Redesigning a minibinder for a bacterial DUF2089 protein

The target is a bacterial protein containing DUF2089, a domain of unknown function, and the chain used here may be only one domain of it. The site is a mostly helical surface, with loops in between, that mixes hydrophobic and charged side chains.

Target sequence: MARLIGACPSCDSPMIVRRLECPECGTGVDGHFDAGPLARLNREQLAFVETFLRARGKIKDVEEELGISYPTVVARLNDVLVALGFETGEDPRDAERRQRILDELAAGRISAAEAAEQLRALAARDG

Starting binder: MSRKKRKKLVDMLAANYEIIELFEDNLRRNDKADDETRGILMRIIAAIQADQVEIIEELEEDE

The two are predicted to dock like this:
């Protein structure tokens, strides 16, 4: 069965669905149906999302299943977010503060509990 | 645990925080996302947050 086309091949606008049919009983429904946000993803991106959800967001499991590096998993997720129309406005200073905490944790200079507390406090500043 | 394993766990934690910030920031700023998209993002955030707890617990067990 062919994959649903999510974007117009001429103008890249979202496609709509006009007819659905039940394969069990043959009931047809005609209308103007949104193809949904996942229809914007290409085949590879959709397979990645399915893997990511099956892993329940556990990037370690995605890394193992796909045989790709942890940074590559993160990059692919970011590409999916962009394809879905999402953007980030994170302050670069907050990203830098977060990285400093993580560097201290990696070096063993703070405990995991201390790092979690500091990261929690950093996130609360945005709230 | 070895330095390599500790570094890997910390890198996983760093990636999780980056993803959570991306999703939360998009939820805060994108008022045009429909309810279905918002629901999906919230479930993903919750799953990643659960993974963060497991990573922290693994790091703590080795301390």

The structures and binding effects below are all computed, so read them as plausible guesses that no measurement has checked. The binder has 63 residues and begins without a reliable position on the target. Each round makes one or more changes to the working design, the best binder so far, and is compared with it.

1. Q: What does N26A do in the binder's first helix?

A: Predicted binding is stronger, and this becomes the working design. Alanine is smaller than asparagine and more comfortable in a helix, so it may steady the fold. The contacts offer no explanation: the asparagine version cannot be placed reliably, and the alanine makes no consistent contact yet.

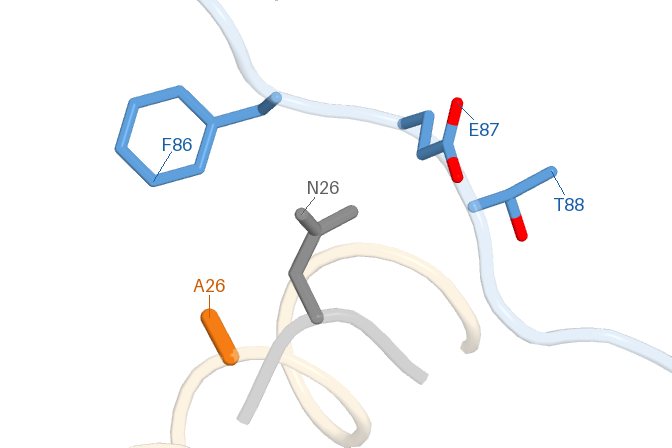
N26A near target F86, E87 and T88, with the old side chain in gray, the new one in orange and target residues in blue. These views use one predicted model apiece and draw its polar contacts as dashes; the text goes by what most predictions agree on, which may be fewer bonds.

2. Q: How does M12Y/A47L/I56L fare across the two helices?

A: The predicted effect is strongly positive, and all three changes are kept. In the first helix, methionine 12 rests only on target Y70. The tyrosine also reaches target I59, K60 and E63, hydrogen bonding to the glutamate, while binder D11 gains packing and a hydrogen bond with target Y70. In the second helix, L47 lies against target R56 and L56 against target A116, where the old side chains only graze the surface. Better packing is a likely reason, though no one change can be credited.

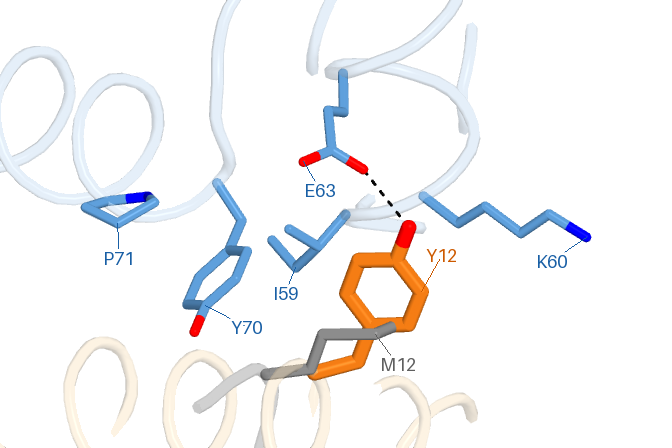
M12Y with target I59, K60, E63 and Y70.

3. Q: What happens with L13F in the first helix?

A: It is predicted to impair binding severely. The leucine touches target L102, and the phenylalanine adds target L119. Farther away, binder E21 loses target E90 and binder D51 loses its packing on target K58. The rigid ring may shift the whole binder, so an added contact need not be a benefit.

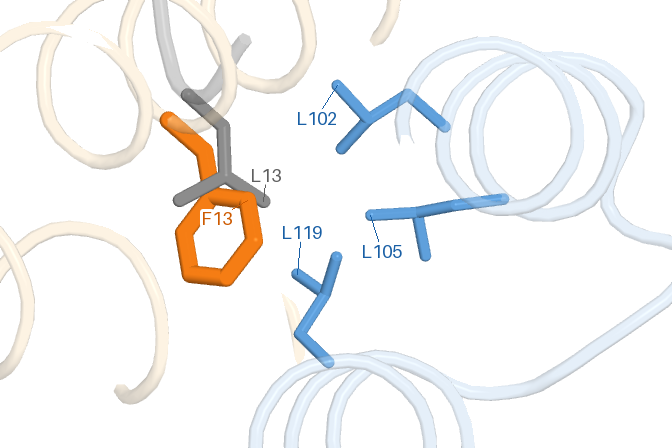
L13F beside target L102, L105 and L119.

4. Q: And Y17P/R29K, both in the first helix?

A: Predicted binding is much weaker. Beforehand, binder Y17 lies against target R98 and L119, and binder R29 against target E87. Afterward, the binder has no dependable placement. Proline removes the ring and breaks a helical hydrogen bond, which makes it the likelier cause, but it is not tested alone.

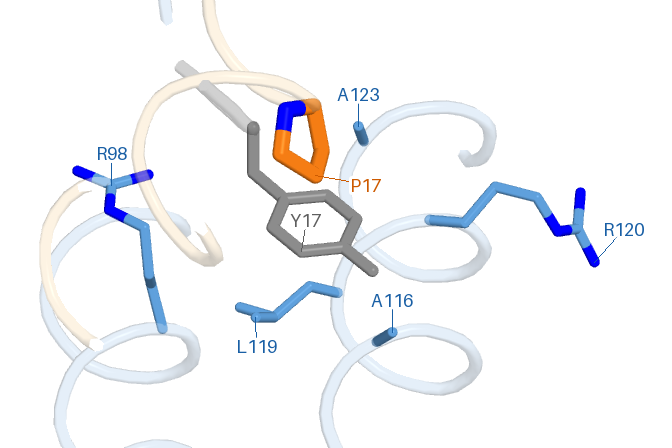
Y17P near target R98, A116 and L119.

5. Q: What comes of adding two acids with A26E/L47E?

A: The predicted effect is strongly negative. Position 26, by now against target F86, keeps that contact, and position 47 stays on target R56 without forming a salt bridge. Binder N30, T37 and L41, however, all lose target F86. Charge next to this hydrophobic ring may disturb the packing around it, although L47E could contribute too.

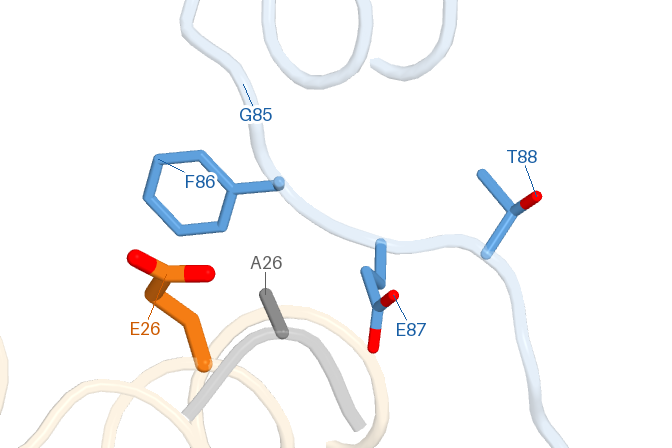
A26E next to target G85, F86, E87 and T88.

6. Q: How does the first helix respond to D11Y/Y12W/D25E?

A: Predicted binding is weaker. Y11 trades the aspartate's hydrogen bond to target Y70 for bonds to that residue's backbone and to target E63. W12 still covers target I59, K60 and E63, but loses the tyrosine's hydrogen bond and its contact with target Y70. E25 only leans on target G89, where the aspartate bonds to the backbone. The rearranged polar contacts may fit less well.

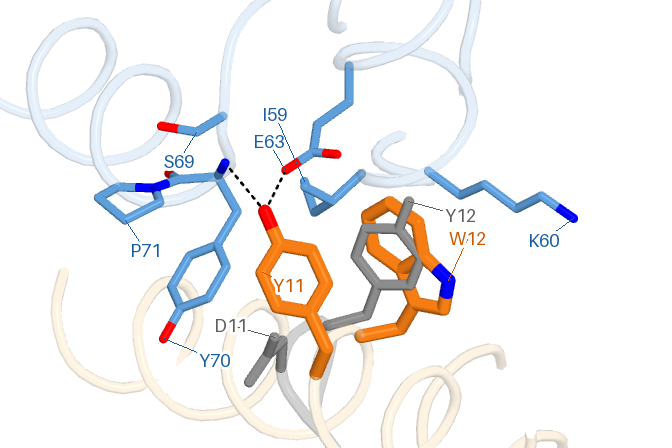
D11Y and Y12W around target I59, K60, E63 and Y70.

7. Q: What about I44V/I48G in the second helix?

A: The pair is predicted to impair binding. Position 44 stays on target F52, but glycine cannot replace the packing of binder I48 on target F52 and G57. It probably leaves a gap and may also loosen the helix.

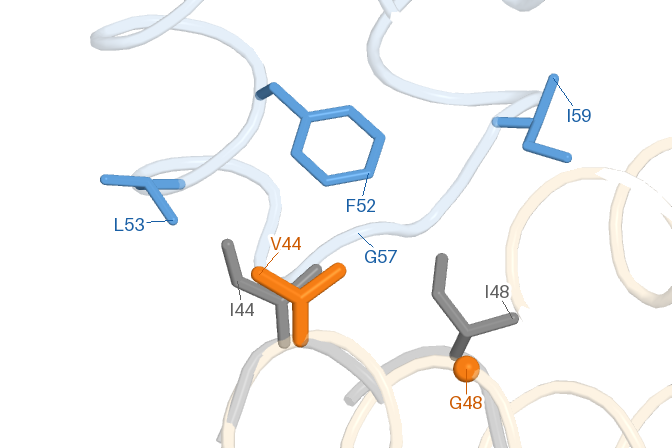
I44V and I48G near target F52, L53, G57 and I59.

8. Q: Where does Y12F/A15G/L22M take the first helix?

A: To much weaker predicted binding. Without the hydroxyl, F12 keeps target I59 and K60 but loses target E63 and Y70, and binder D11 loses its hydrogen bond to target Y70. Position 15 skims the surface either way, while M22 adds target L77 and L81 to the leucine's contact with target N78. The lost hydrogen bonds and a glycine within the helix are both plausible causes.

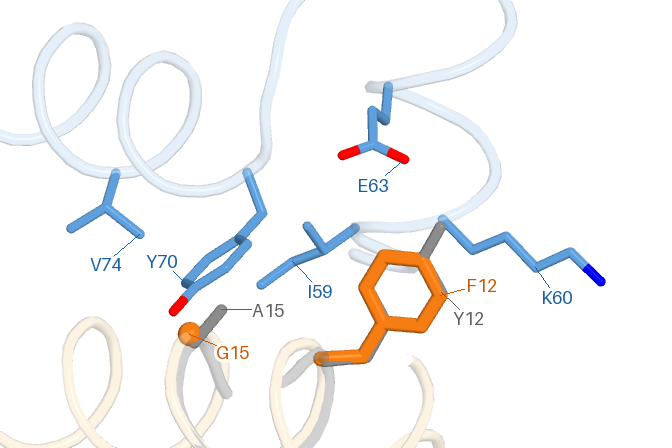
Y12F and A15G with target I59, K60, E63, Y70 and V74.

9. Q: What is the result of A15P/E21D in the same helix?

A: The predicted effect is large and negative. Binder E21 sits near the acidic target residues E90 and D126, whereas D21 stays near the former and forms a salt bridge with target R98. P15 presses on target I59 and Y70, which alanine only brushes. Yet binder D11 loses target Y70, and binder Y12 loses its hydrogen bond to target E63. A proline distortion may outweigh the new salt bridge.

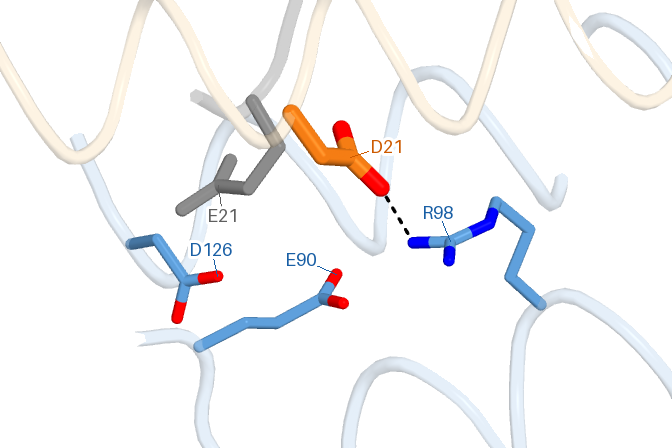
E21D among target E90, R98 and D126.

10. Q: What does reversing a charge with E60R do late in the second helix?

A: Predicted binding is essentially unchanged, and the working design keeps its glutamate. That side chain rests on target A112, which the arginine only grazes. Charge seems to matter little at this edge.

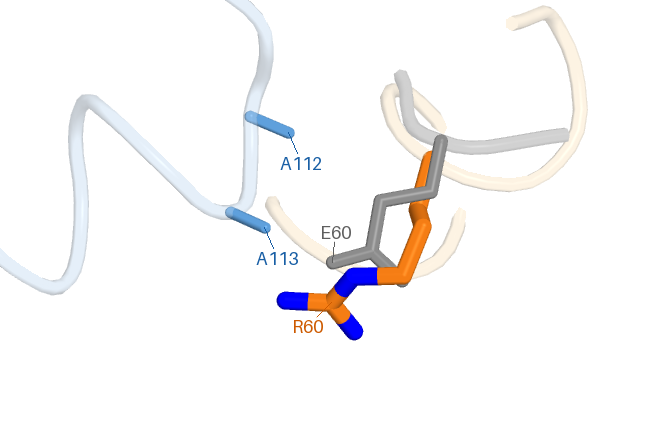
E60R beside target A112 and A113.

11. Q: How does Y17W/F23R turn out in the first helix?

A: It is predicted to impair binding badly. Binder Y17 starts on target R98 and L119, and binder F23 on target L77 and L81, but the new version cannot be placed with confidence. Arginine is a poor chemical match for those leucines, and tryptophan may be too bulky. Either could be responsible.

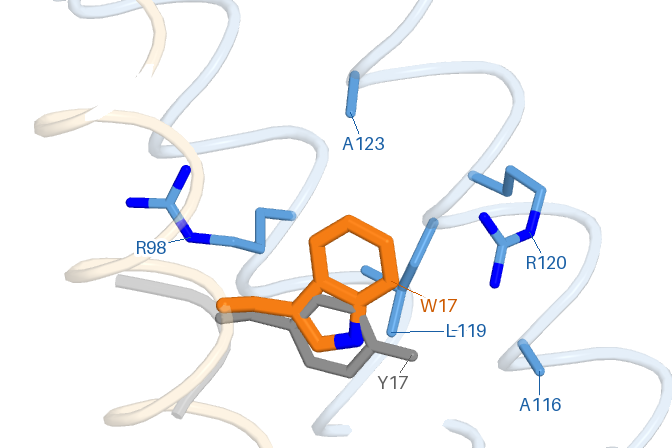
Y17W near target R98, L119 and R120.

12. Q: What follows from D25R/R43L, one change in each helix?

A: Predicted binding is much stronger, and both changes join the working design. Arginine 43 has no consistent partner, whereas the leucine meets target L53. Binder I40 also gains target P37, and binder L47 gains target F52. R25 gives up the aspartate's hydrogen bond to the backbone of target G89, only brushing target G89 and D94. A wider hydrophobic face and less negative charge near an acidic region could both help.

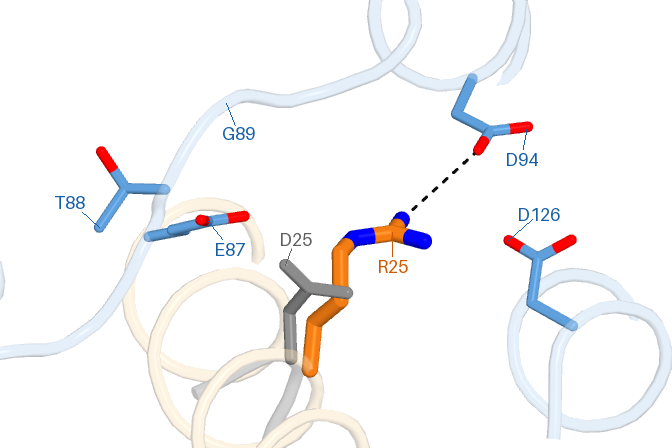
D25R near target E87, T88, G89, D94 and D126.

13. Q: What does L41F do in the second helix?

A: The predicted effect is negative. Both side chains contact target L81 and F86, so the ring finds no new partner. Binder I40 loses target P37 and binder Y17 loses target R98, suggesting that the extra bulk nudges the binder out of place.

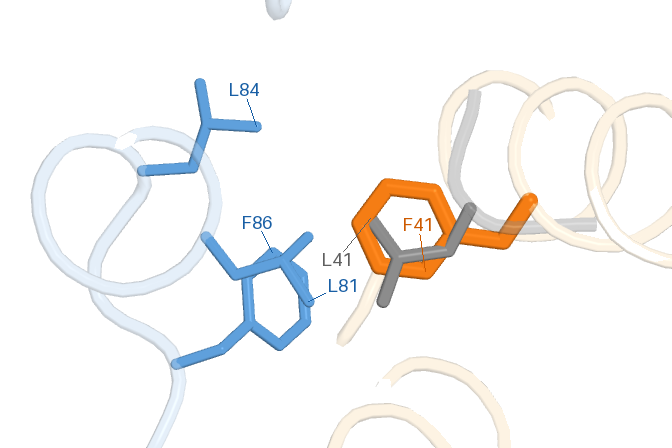
L41F with target L81, L84 and F86.

14. Q: How does D51Q fare farther along that helix?

A: Predicted binding is weaker. The aspartate packs against target K58 and hydrogen bonds to the backbone of target I59. Glutamine keeps the packing but loses the bond. Being longer and uncharged, it may be a poorer match for this spot beside a lysine.

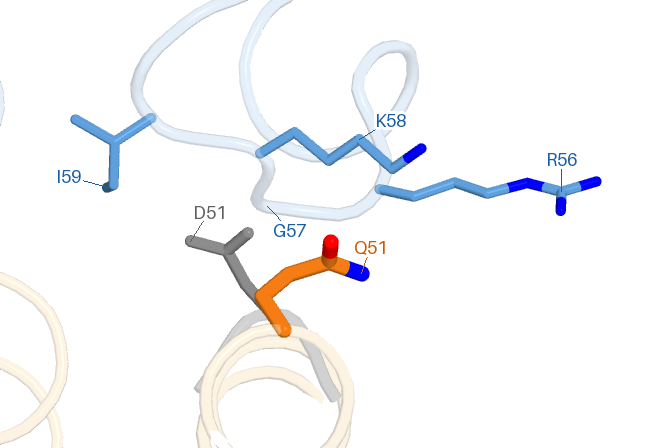
D51Q beside target R56, G57, K58 and I59.

15. Q: What if the changes are combined as K8R/L41F/E60A?

A: The set is predicted to impair binding. In the first helix, R8 forms a salt bridge with target E63, which the lysine hardly reaches. Position 60 remains marginal, and F41 keeps target L81 and F86. The contacts with target P37 and R98 disappear as in round 13, so L41F may again be the cost.

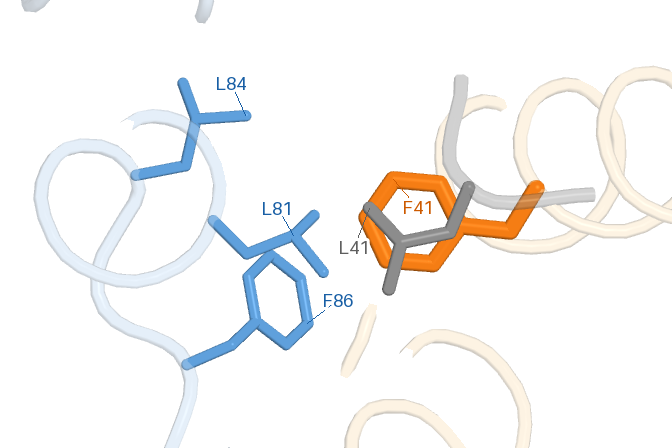
L41F, from the combined set, with target L81, L84 and F86.

16. Q: What happens with D51W?

A: The predicted effect is negative. Tryptophan spreads over target K58, I59 and K60 but loses the aspartate's backbone hydrogen bond. Binder L47 comes off target F52, and binder I48 off target I59. The large ring seems to gain its contacts at its neighbors' expense.

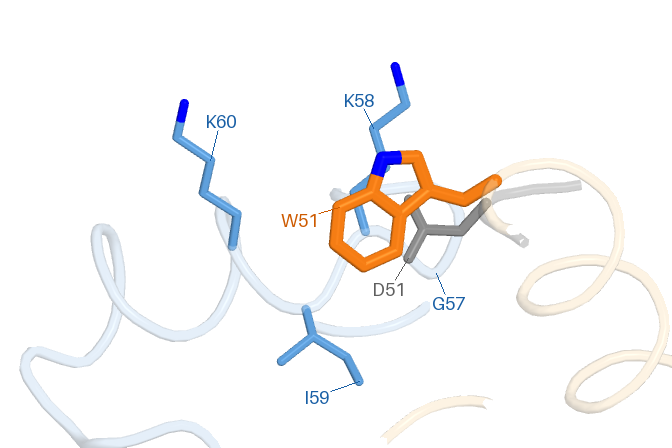
D51W against target G57, K58, I59 and K60.

17. Q: And L13I/A33M, in the first helix and the connecting loop?

A: Predicted binding is weaker. Leucine 13 packs on target L102, while isoleucine only skims target L102 and L105. Position 33 touches target F86 either way, but binder A26 loses that contact. Isoleucine's branching may fit poorly, or methionine may crowd the target's ring.

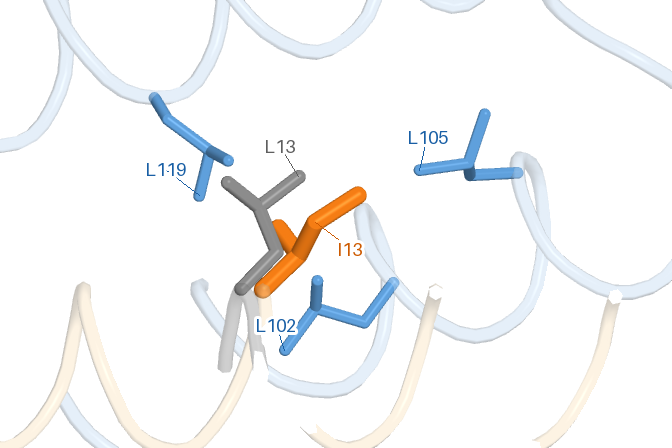
L13I near target L102, L105 and L119.

18. Q: What comes of V10A early in the first helix?

A: It is predicted to impair binding. Valine touches target L102, L105 and A106, and alanine no longer reaches L102. Binder A14 picks up that contact, but apparently cannot make up for the smaller side chain.

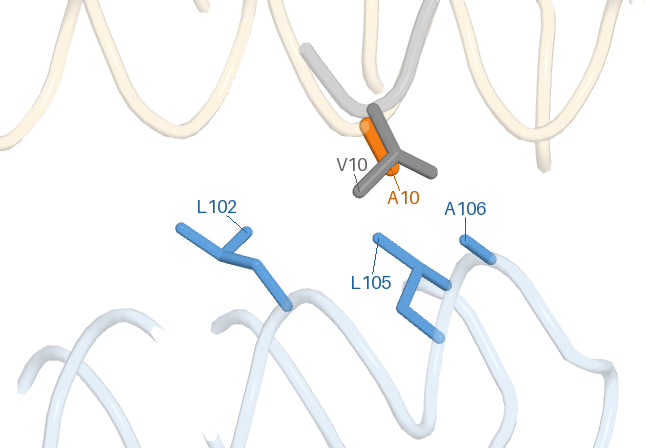
V10A with target L102, L105 and A106.

19. Q: What does lengthening the acid with D51E do?

A: The predicted effect is negative. Glutamate keeps both the packing on target K58 and the hydrogen bond to the backbone of target I59, so its own contacts do not explain the result. Binder Y17 loses target R98 and binder I40 loses target P37, hinting that the extra length shifts the binder.

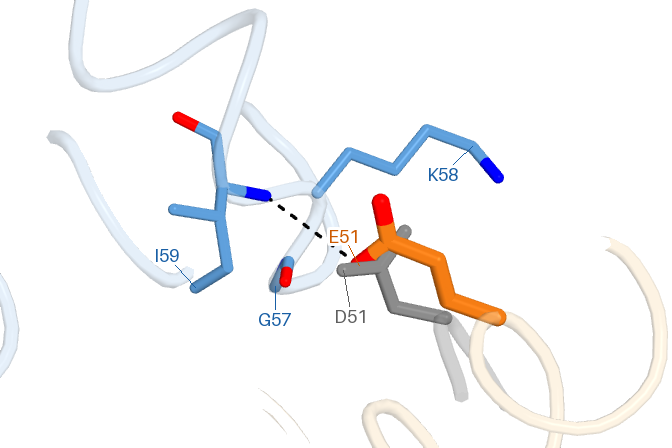
D51E beside target G57, K58 and I59.

The best design overall comes from round 12 and carries M12Y/D25R/N26A/R43L/A47L/I56L. Its interface is modelled with confidence, and its predicted binding is much stronger than at the start.

Final binder: MSRKKRKKLVDYLAANYEIIELFERALRRNDKADDETRGILMLIIALIQADQVEILEELEEDE

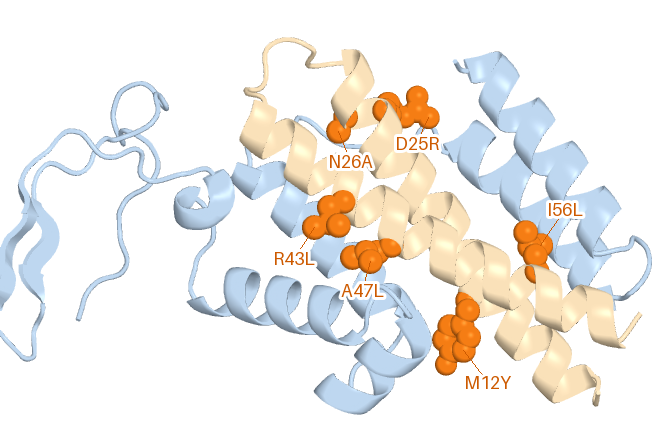
The final complex, with the target in pale blue, the binder in pale orange and side chains that differ from the start as orange spheres.

So what does this target want? The predictions favor two intact helices with closely fitted hydrophobic side chains. On the binder's first helix, V10 and L13 meet target L102, Y17 lies on target R98 and L119, and F23 covers target L77 and L81. Binder A26 and L41 sit against target L81 and F86. On the second helix, L43, I44, L47 and I48 cover the patch around target F52 and L53, and L56 reaches target A116. Many of these positions are only changed in groups, so their individual worth is uncertain.

For polar contacts, the predictions favor tyrosine at binder position 12, which both packs and hydrogen bonds to target E63. They also favor aspartate at 51, where a short acid reaches the backbone of target I59 and outperforms glutamine, tryptophan and glutamate. Arginine at 25 suits its acidic surroundings, though it is never tested alone, and position 60 appears tolerant.

The predictions argue against phenylalanine at binder positions 13 or 41 and against trimming 10 to alanine. On the evidence of combined changes, they also discourage proline or glycine within the helices and charges at 23, 26 or 47. A new contact is best judged together with what the rest of the interface gives up for it.